A binder for this site on 5-formyltetrahydrofolate cyclo-ligase from Bacillaceae has to satisfy a chemically mixed surface. Aromatic and aliphatic side chains lie among lysines, arginines and glutamates, so covering the nonpolar groups risks burying a charge without a partner. All structures here, and every judgment that a change strengthens or weakens binding, come from computation rather than measurement.

The target sequence is: MVDKKQLRKMIMQQLTEMPSEQYTSLSEKLASQLFLTSHWQQSKVVALTISRFPEVDTFPIINKAWSEGKQVAIPKCLPKTREMNFRIFSSYDNLEVVYSGLQEPVVDKTKSVQPSEIDLLIVPGVAYTLKGDRIGFGGGYYDRYLVDYNGFTLSLAFPQQVVNKIPLDQHDLPVQKIITITE

The starting antibody Fv is: VH: QVQLVESGPEMRKPGESLKISCKTSGYNMRTHYVAWVRQLPGKGLQWMGIIFPGLSTPRYHPSVQGHVTMSTDSSLTTAYLQWSSLKASDTGIYYCARAVTFGFVDLGEGSWGQGTLVTVSS VL: DIQLTQSPDSLAVSLGERATINCKSSQSLYDEDTDDNNLAWYQHKSGQPPKLLFFWALGRASGVSDRFSGSGSGTDFTLTIDNLQAEDVALYYCQHLGGDYRNFGQGTKLEIK

Here is the predicted structure of the unmutated complex.
Amino acid sequence: MVDKKQLRKMIMQQLTEMPSEQYTSLSEKLASQLFLTSHWQQSKVVALTISRFPEVDTFPIINKAWSEGKQVAIPKCLPKTREMNFRIFSSYDNLEVVYSGLQEPVVDKTKSVQPSEIDLLIVPGVAYTLKGDRIGFGGGYYDRYLVDYNGFTLSLAFPQQVVNKIPLDQHDLPVQKIITITE
Amino acid sequence: QVQLVESGPEMRKPGESLKISCKTSGYNMRTHYVAWVRQLPGKGLQWMGIIFPGLSTPRYHPSVQGHVTMSTDSSLTTAYLQWSSLKASDTGIYYCARAVTFGFVDLGEGSWGQGTLVTVSS
Amino acid sequence: DIQLTQSPDSLAVSLGERATINCKSSQSLYDEDTDDNNLAWYQHKSGQPPKLLFFWALGRASGVSDRFSGSGSGTDFTLTIDNLQAEDVALYYCQHLGGDYRNFGQGTKLEIK
Repeated sequence: MVDKKQLRKMIMQQLTEMPSEQYTSLSEKLASQLFLTSHWQQSKVVALTISRFPEVDTFPIINKAWSEGKQVAIPKCLPKTREMNFRIFSSYDNLEVVYSGLQEPVVDKTKSVQPSEIDLLIVPGVAYTLKGDRIGFGGGYYDRYLVDYNGFTLSLAFPQQVVNKIPLDQHDLPVQKIITITE
Repeated sequence: QVQLVESGPEMRKPGESLKISCKTSGYNMRTHYVAWVRQLPGKGLQWMGIIFPGLSTPRYHPSVQGHVTMSTDSSLTTAYLQWSSLKASDTGIYYCARAVTFGFVDLGEGSWGQGTLVTVSS
Repeated sequence: DIQLTQSPDSLAVSLGERATINCKSSQSLYDEDTDDNNLAWYQHKSGQPPKLLFFWALGRASGVSDRFSGSGSGTDFTLTIDNLQAEDVALYYCQHLGGDYRNFGQGTKLEIK
């Protein structure tokens, strides 16, 4: 079994080679499956990330959430502690580019939310098992956040991200549901 | 078949305004940031900043902060770079570029426009 | 912010021989989260847009000849071009990706001796 860092690189290389049309089509299929779940339909506050290729495209999901009157929370990262503060944002102009190149909420234009206020957390990652095992991008931010989060967790996975076995350690926390493409 | 096509060469005098464009195709513009990079006469490549189309305020290099504005159109197919008041020192070639990322780590600019020559002289 | 210094500024190398270009960063570019270095290499030929050669110092971009190789970590990085061809005449740049800005080195001009 390859270690976590090697697995991340292998999967991310496969994803970055994905044709643009396939990326769009698979992202739309994953979003459509998400929208059919009871967890999506019943949620009032949804937390997720602002995606960048090759991550599953979250913009259709954000836009759908707003069109349904849901609140959308996105993370502001605290690099020193590896903590995340999720904040409700209502417009893309509530965001700023931080030094890492990420999109983060502008504090004075957004409202902080506690883990208990988030009904559905869509957790990003690099690789998953169908059981809900997950490895992230290496910073441990979500694993740390999940310790105190008691709402529902799921991840959206491209086919390339689903593997039979992941080299986990004791700090890697799973998600409750994996949404992926079955052919 | 990702393409970035920039507007044509521009000639201006100091103090004039200018807006140049970078039209994208072959991908969803919202999924990648766009960088602007320039080459001034006798100098190397200079990173000017990035914008995430349709989302947030751009991040500018300090050397151009307050001097240029980066934006996109509402259809998210075209990125713009504009000056309200050009300087002779703005003479150079301006490239737009689409980022390549790996997870949350930028890998550099992988797809480029052909460059726009901007000449500013009195 | 992070400064990149390339050496040499200009380099002339005979066809078929090896060219070596160095890039030194004022701060470490190693990212413990990814276990990689936030450095890219570019080739810029006259009349063409720049071309990405390497990401993560060692990651070869698609379509880049295996005559090109990257090495180094932390603050010191090297781009090596083996079996130099006439088509390799260009300006070469390193770029950091780990700070507030994405600054380039000053560039290295490679010519055929």

Numbering runs sequentially along each chain and follows no antibody scheme. Each round modifies the parent, the best design up to that point.

Round 1 makes heavy-chain N28Y/T31V in CDR-H1. N28 grazes target S20 and D57, while T31 contacts target Y23 and shares a backbone hydrogen bond with F53. Swapped into the parent, the pair boosts predicted binding and is kept. Y28 meets target Y23 and bonds to S20 through its backbone, and V31 adds contacts with target R52, F53 and F59. More nonpolar surface probably suits this aromatic patch, though neither change is tested alone.

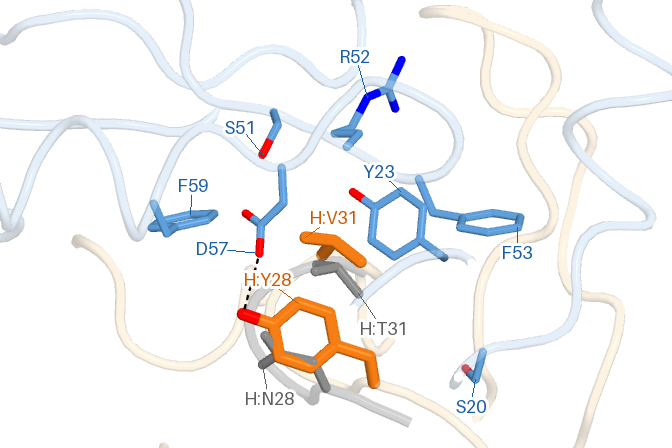
Heavy-chain N28Y/T31V near target S20, Y23, F53 and F59, with old side chains gray, new ones orange and target residues blue. The close-ups each come from a single predicted structure, whose polar contacts are dashed; some don't hold up in repeat predictions, and the text doesn't count them.

Round 2 makes heavy-chain F102M/F104G in CDR-H3. F102 rests against target K9 and M12, and F104 against target L102 and F137. The modeled complex suggests much looser binding, and the parent stands. The variant cannot be placed reliably, so its contacts are unknown. Removing two rings at once may leave the loop without an anchor.

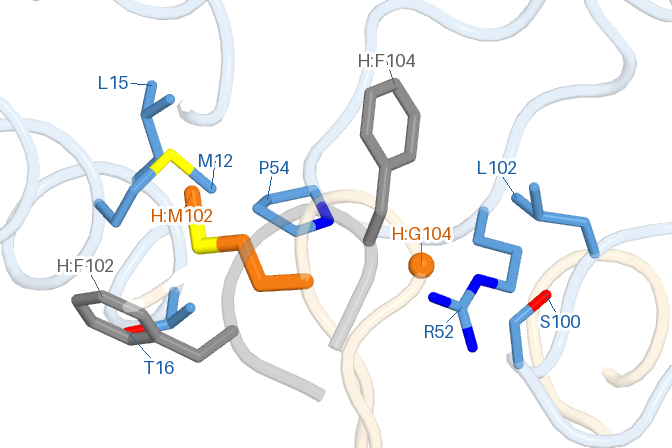
Heavy-chain F102M/F104G laid onto the parent's pose, near target M12, L15, R52 and L102.

Round 3 combines heavy-chain H32N/T101G with light-chain T34S/L58S. Heavy-chain H32 and T101 contact target F53 and R52, respectively. Light-chain T34 skims target K5 and F137, and L58 has no lasting partner. In this model, the antibody appears far better at binding, and all four changes carry forward. Heavy-chain G101 forms a backbone hydrogen bond with target F53, and light-chain S58 bonds to target K9, while the other two new residues make only faint contact. The two bonds plausibly help, but their contributions cannot be separated.

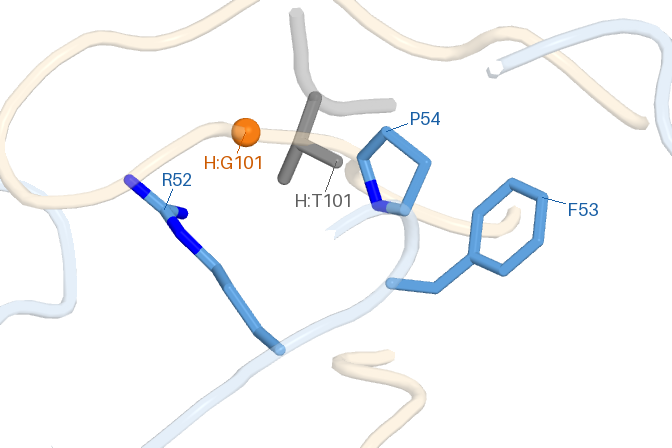
Heavy-chain T101G beside target R52, F53 and P54.

Round 4 makes heavy-chain F104G/V105L. F104 now lies against target L102, F137 and Y141, while V105 contacts target F137 and bonds through its backbone to R52. With these changes, recognition of the target is expected to improve, and the variant becomes the parent. The G104 backbone bonds to target S100, L105 keeps the F137 contact, and heavy-chain F102 reaches target V126. The ring at 104 is thus dispensable here, which casts suspicion on F102M in round 2, although the backgrounds differ.

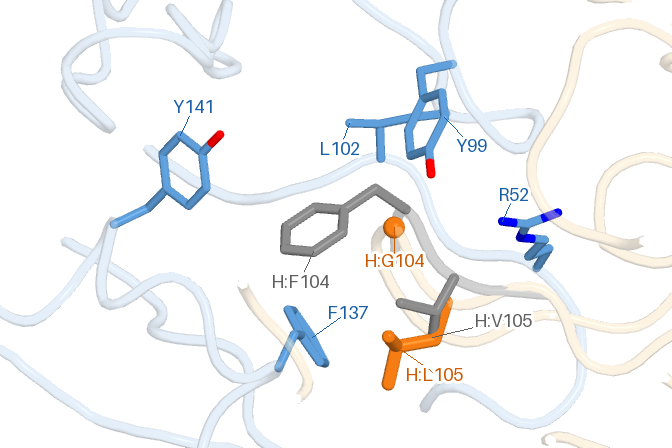
Heavy-chain F104G/V105L near target R52, L102, F137 and Y141.

Round 5 combines heavy-chain G101P with light-chain D35Q/A61R/S62A. G101 holds its backbone bond to target F53. In the light chain, D35 contacts target K5, A61 brushes target Q13 and S62 hydrogen-bonds to target E17. Predicted affinity worsens sharply, and the changes are dropped. No dependable pose emerges. Proline lacks an amide hydrogen and restricts the backbone, while alanine cannot replace serine's hydroxyl, so several causes are possible.

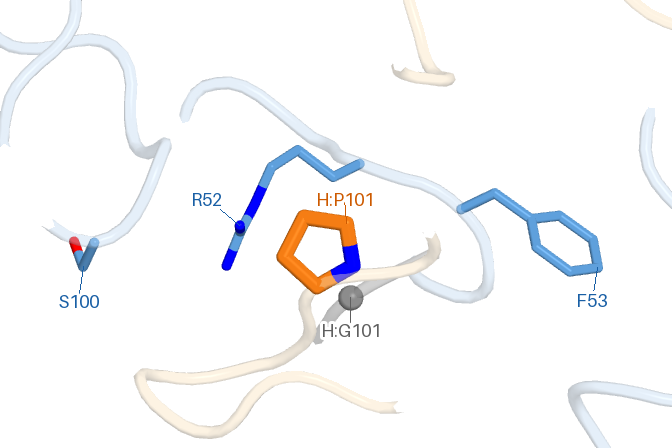
Heavy-chain G101P with target R52, F53 and S100.

Round 6 makes light-chain G59Y/S62Y in CDR-L2. G59 is in slight contact with target K9, and S62 bonds to target E17. Introduced into the parent, the pair greatly impairs predicted binding and is discarded. The tyrosines lie against the same two residues, but the hydrogen bond to E17 disappears. Their bulk may also disturb CDR-H3, where heavy-chain G103 loses its backbone bond to target R52.

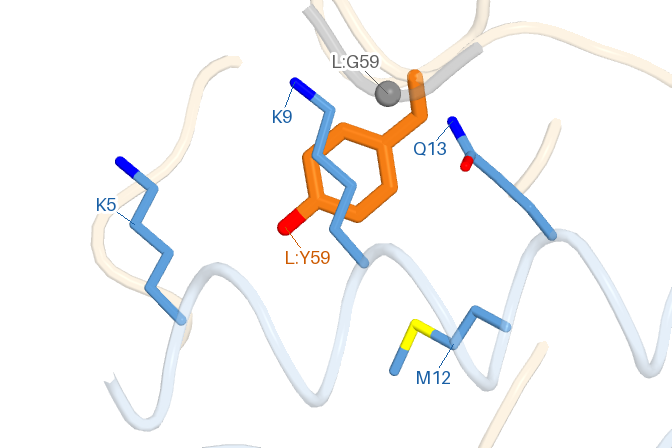
Light-chain G59Y beside target K5, K9, M12 and Q13.

Round 7 makes heavy-chain V31Q/N32L. V31 contacts target Y23, R52, D57 and F59 and shares a backbone bond with F53, which heavy-chain N32 only grazes. The modeled complex indicates looser binding, so the parent stays. Q31 hydrogen-bonds to target Y23 and still meets F59 but gives up the other contacts, and L32 finds no stable partner. A compact side chain seems to fit position 31 better than a long polar one.

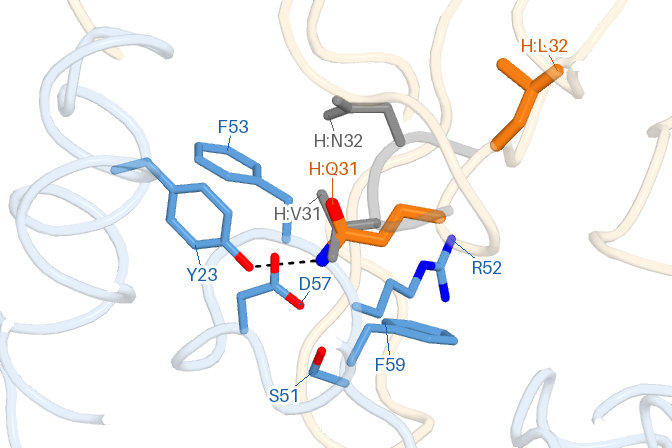
Heavy-chain V31Q/N32L near target Y23, R52, F53, D57 and F59.

Round 8 pairs heavy-chain Y33G with light-chain N38F. Y33 leans on target R52, while N38 makes no consistent target contact. In this model, the variant appears far worse at binding and is set aside. Neither new residue engages the target, and hydrogen bonds to target Q103, S100 and E17 vanish elsewhere. The tyrosine may both cover the arginine and brace neighboring loops, though N38F could also disturb them.

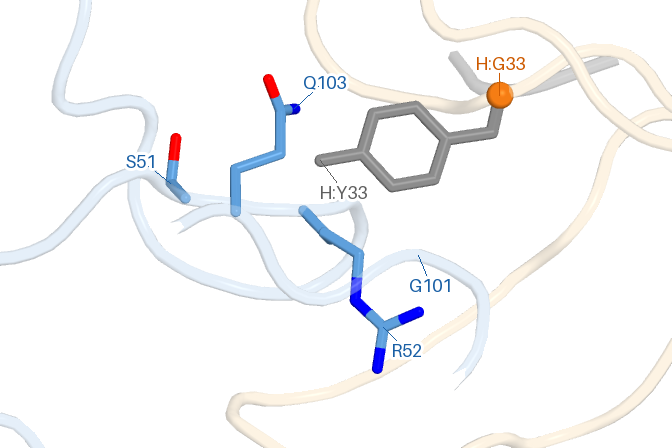
Heavy-chain Y33G near target S51, R52, G101 and Q103.

Round 9 makes heavy-chain G54D/V100I. G54, in CDR-H2, skims target Y92, and V100 contacts target F53. Should both be changed, recognition is predicted to deteriorate markedly, so neither is kept. I100 adds contact with target T16 and a backbone bond to R52, while D54 only brushes target F59 and Q103. Heavy-chain L55 loses target F59 and Y92, suggesting that a carboxylate beside this aromatic patch unsettles CDR-H2.

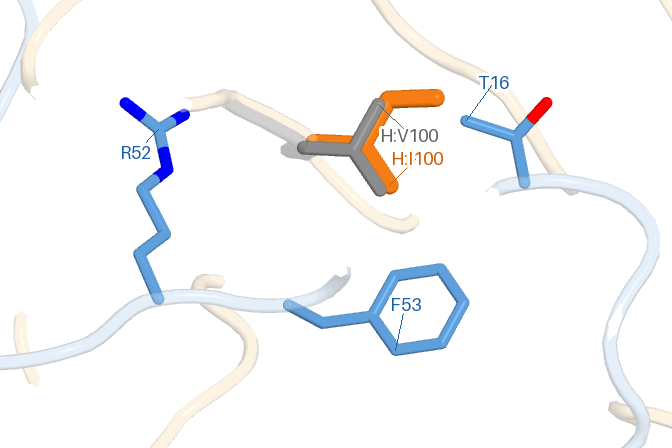
Heavy-chain V100I with target T16, R52 and F53.

Round 10 makes light-chain D33Q/S62H. D33, in CDR-L1, forms a salt bridge with target R82, and S62 bonds to target E17. Computed affinity falls, and the parent remains. Q33 makes backbone hydrogen bonds with target G138 and G139, and H62 touches E17 without bonding to it. The new bonds apparently do not repay the two lost side-chain interactions.

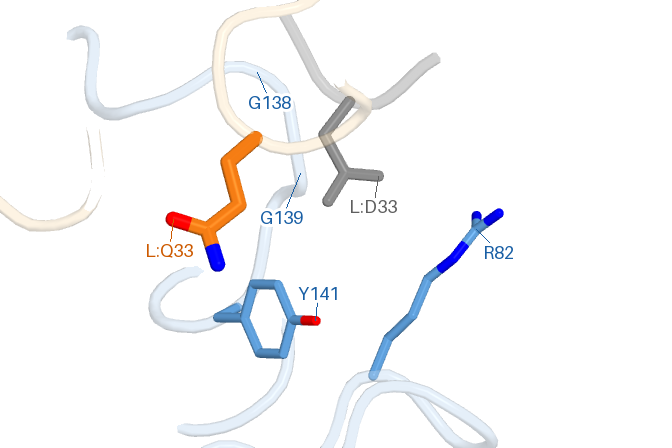
Light-chain D33Q near target R82, G138, G139 and Y141.

Round 11 makes heavy-chain Y33L/G101I, at residues that respectively contact target R52 and bond to the target F53 backbone. Placed in the parent, these changes severely impair predicted binding and are not retained. L33 still reaches R52, but I101 meets target S100 and loses the F53 bond. Threonine at 101 makes that bond in the starting design, so glycine is not essential to it, but isoleucine may crowd the present loop. Loss of the ring at 33 may also matter.

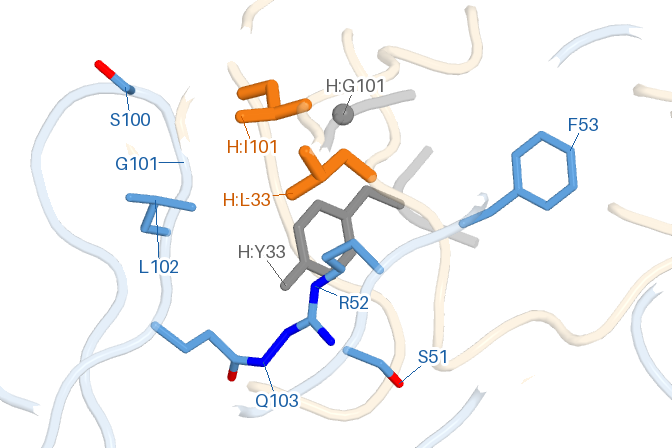
Heavy-chain Y33L/G101I near target R52, F53, S100 and Q103.

Round 12 pairs heavy-chain L107V with light-chain G59Y. L107 rests on target M12, and G59 grazes target K9. The modeled complex points to much looser binding, leaving the parent in place. The shorter V107 no longer reaches M12, while Y59 again lies against K9. The parallel with round 6 implicates the tyrosine, although the lost nonpolar contact could contribute.

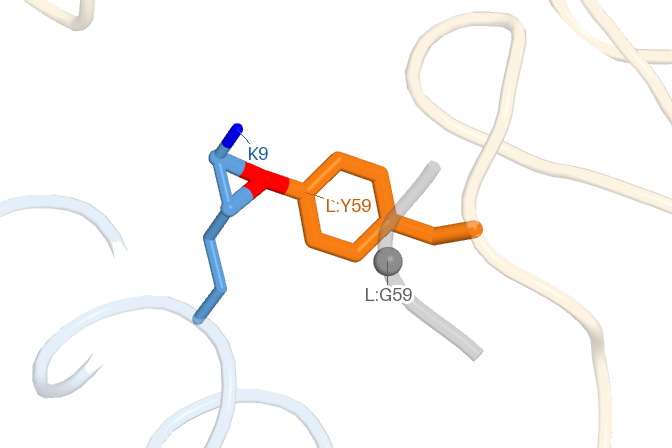
Light-chain G59Y beside target K9.

Round 13 pairs heavy-chain N32I with light-chain S58D. N32 lightly touches target F53, and S58 hydrogen-bonds to target K9. In this model, the variant appears worse at binding and is not adopted. D58 gains a salt bridge to K9, while I32 has no lasting contact. The new contacts do not readily explain the decline. In the parent, light-chain D36 already pairs with K9, so a second acid may add little, and position 32 may disfavor hydrophobic residues, as round 7 also hints.

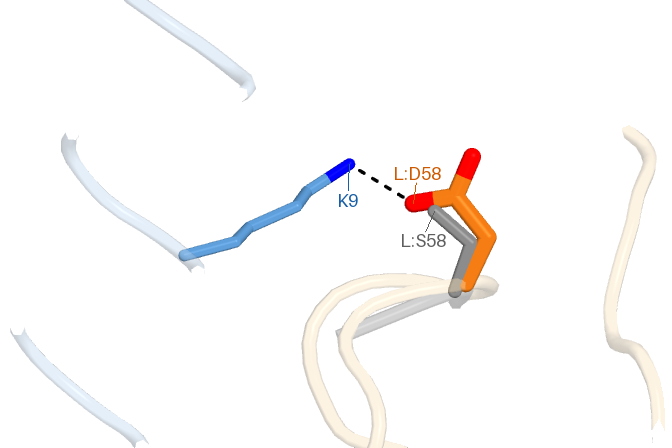
Light-chain S58D beside target K9.

Round 14 pairs heavy-chain F102R with light-chain G98H. F102 fills a pocket lined by target M12, L15, P54, E55, G125, V126 and F137, and the backbone of G98, in CDR-L3, bonds to target S100. With these changes, recognition is expected to deteriorate steeply, and the parent is retained. R102 forms a salt bridge with target E55 but loses L15, P54, G125 and V126, while H98 disengages. One ion pair probably cannot offset poorer pocket filling and the lost backbone bonds.

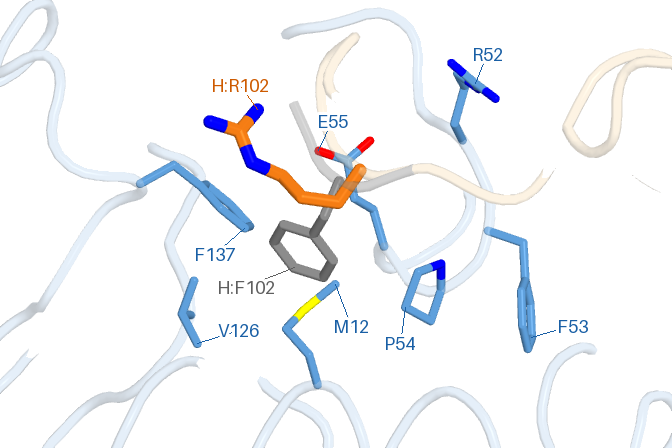
Heavy-chain F102R among target M12, P54, E55, V126 and F137.

The best design overall comes from round 4 and carries heavy-chain N28Y/T31V/H32N/T101G/F104G/V105L with light-chain T34S/L58S. Its interface is modeled with confidence, and it is predicted to bind far better than the starting antibody.

Its sequence is: VH: QVQLVESGPEMRKPGESLKISCKTSGYYMRVNYVAWVRQLPGKGLQWMGIIFPGLSTPRYHPSVQGHVTMSTDSSLTTAYLQWSSLKASDTGIYYCARAVGFGGLDLGEGSWGQGTLVTVSS VL: DIQLTQSPDSLAVSLGERATINCKSSQSLYDEDSDDNNLAWYQHKSGQPPKLLFFWASGRASGVSDRFSGSGSGTDFTLTIDNLQAEDVALYYCQHLGGDYRNFGQGTKLEIK

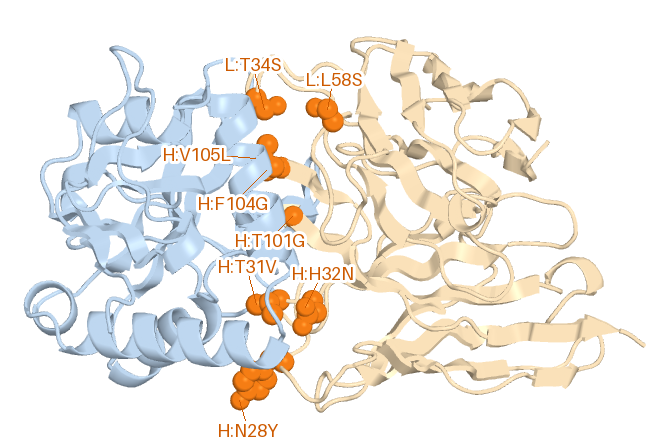
The final complex, with the target pale blue, the binder pale orange and side chains that differ from the start as orange spheres.

Because every round alters several residues, preferences at single positions remain inferences. In the heavy chain, the predictions favor an aromatic F102 in the largely nonpolar pocket, flanked by glycines at 101, 103 and 104 whose backbones bond to target F53, R52, E55 and S100. Heavy-chain leucines at 105 and 107 cover target F137 and M12. Compact V31 and nonpolar L55 suit the aromatic patch around target F59, with heavy-chain Y33 against target R52.

In the light chain, the predictions favor acids at 33 and 36 opposite target R82 and K9, small hydroxyl-bearing residues at 58 and 62 for target K9 and E17, and glycine at 98 beside target S100. Light-chain F55 and W56 add aromatic contact with target K9 and M12.

The predictions argue against bulk at light-chain 59, 62 and 98, proline or isoleucine at heavy-chain 101, aliphatic residues at heavy-chain 32, loss of the rings at heavy-chain 33 and 102, and charge at heavy-chain 54 or 102. They favor preserving close nonpolar fit and existing hydrogen bonds over adding new salt bridges.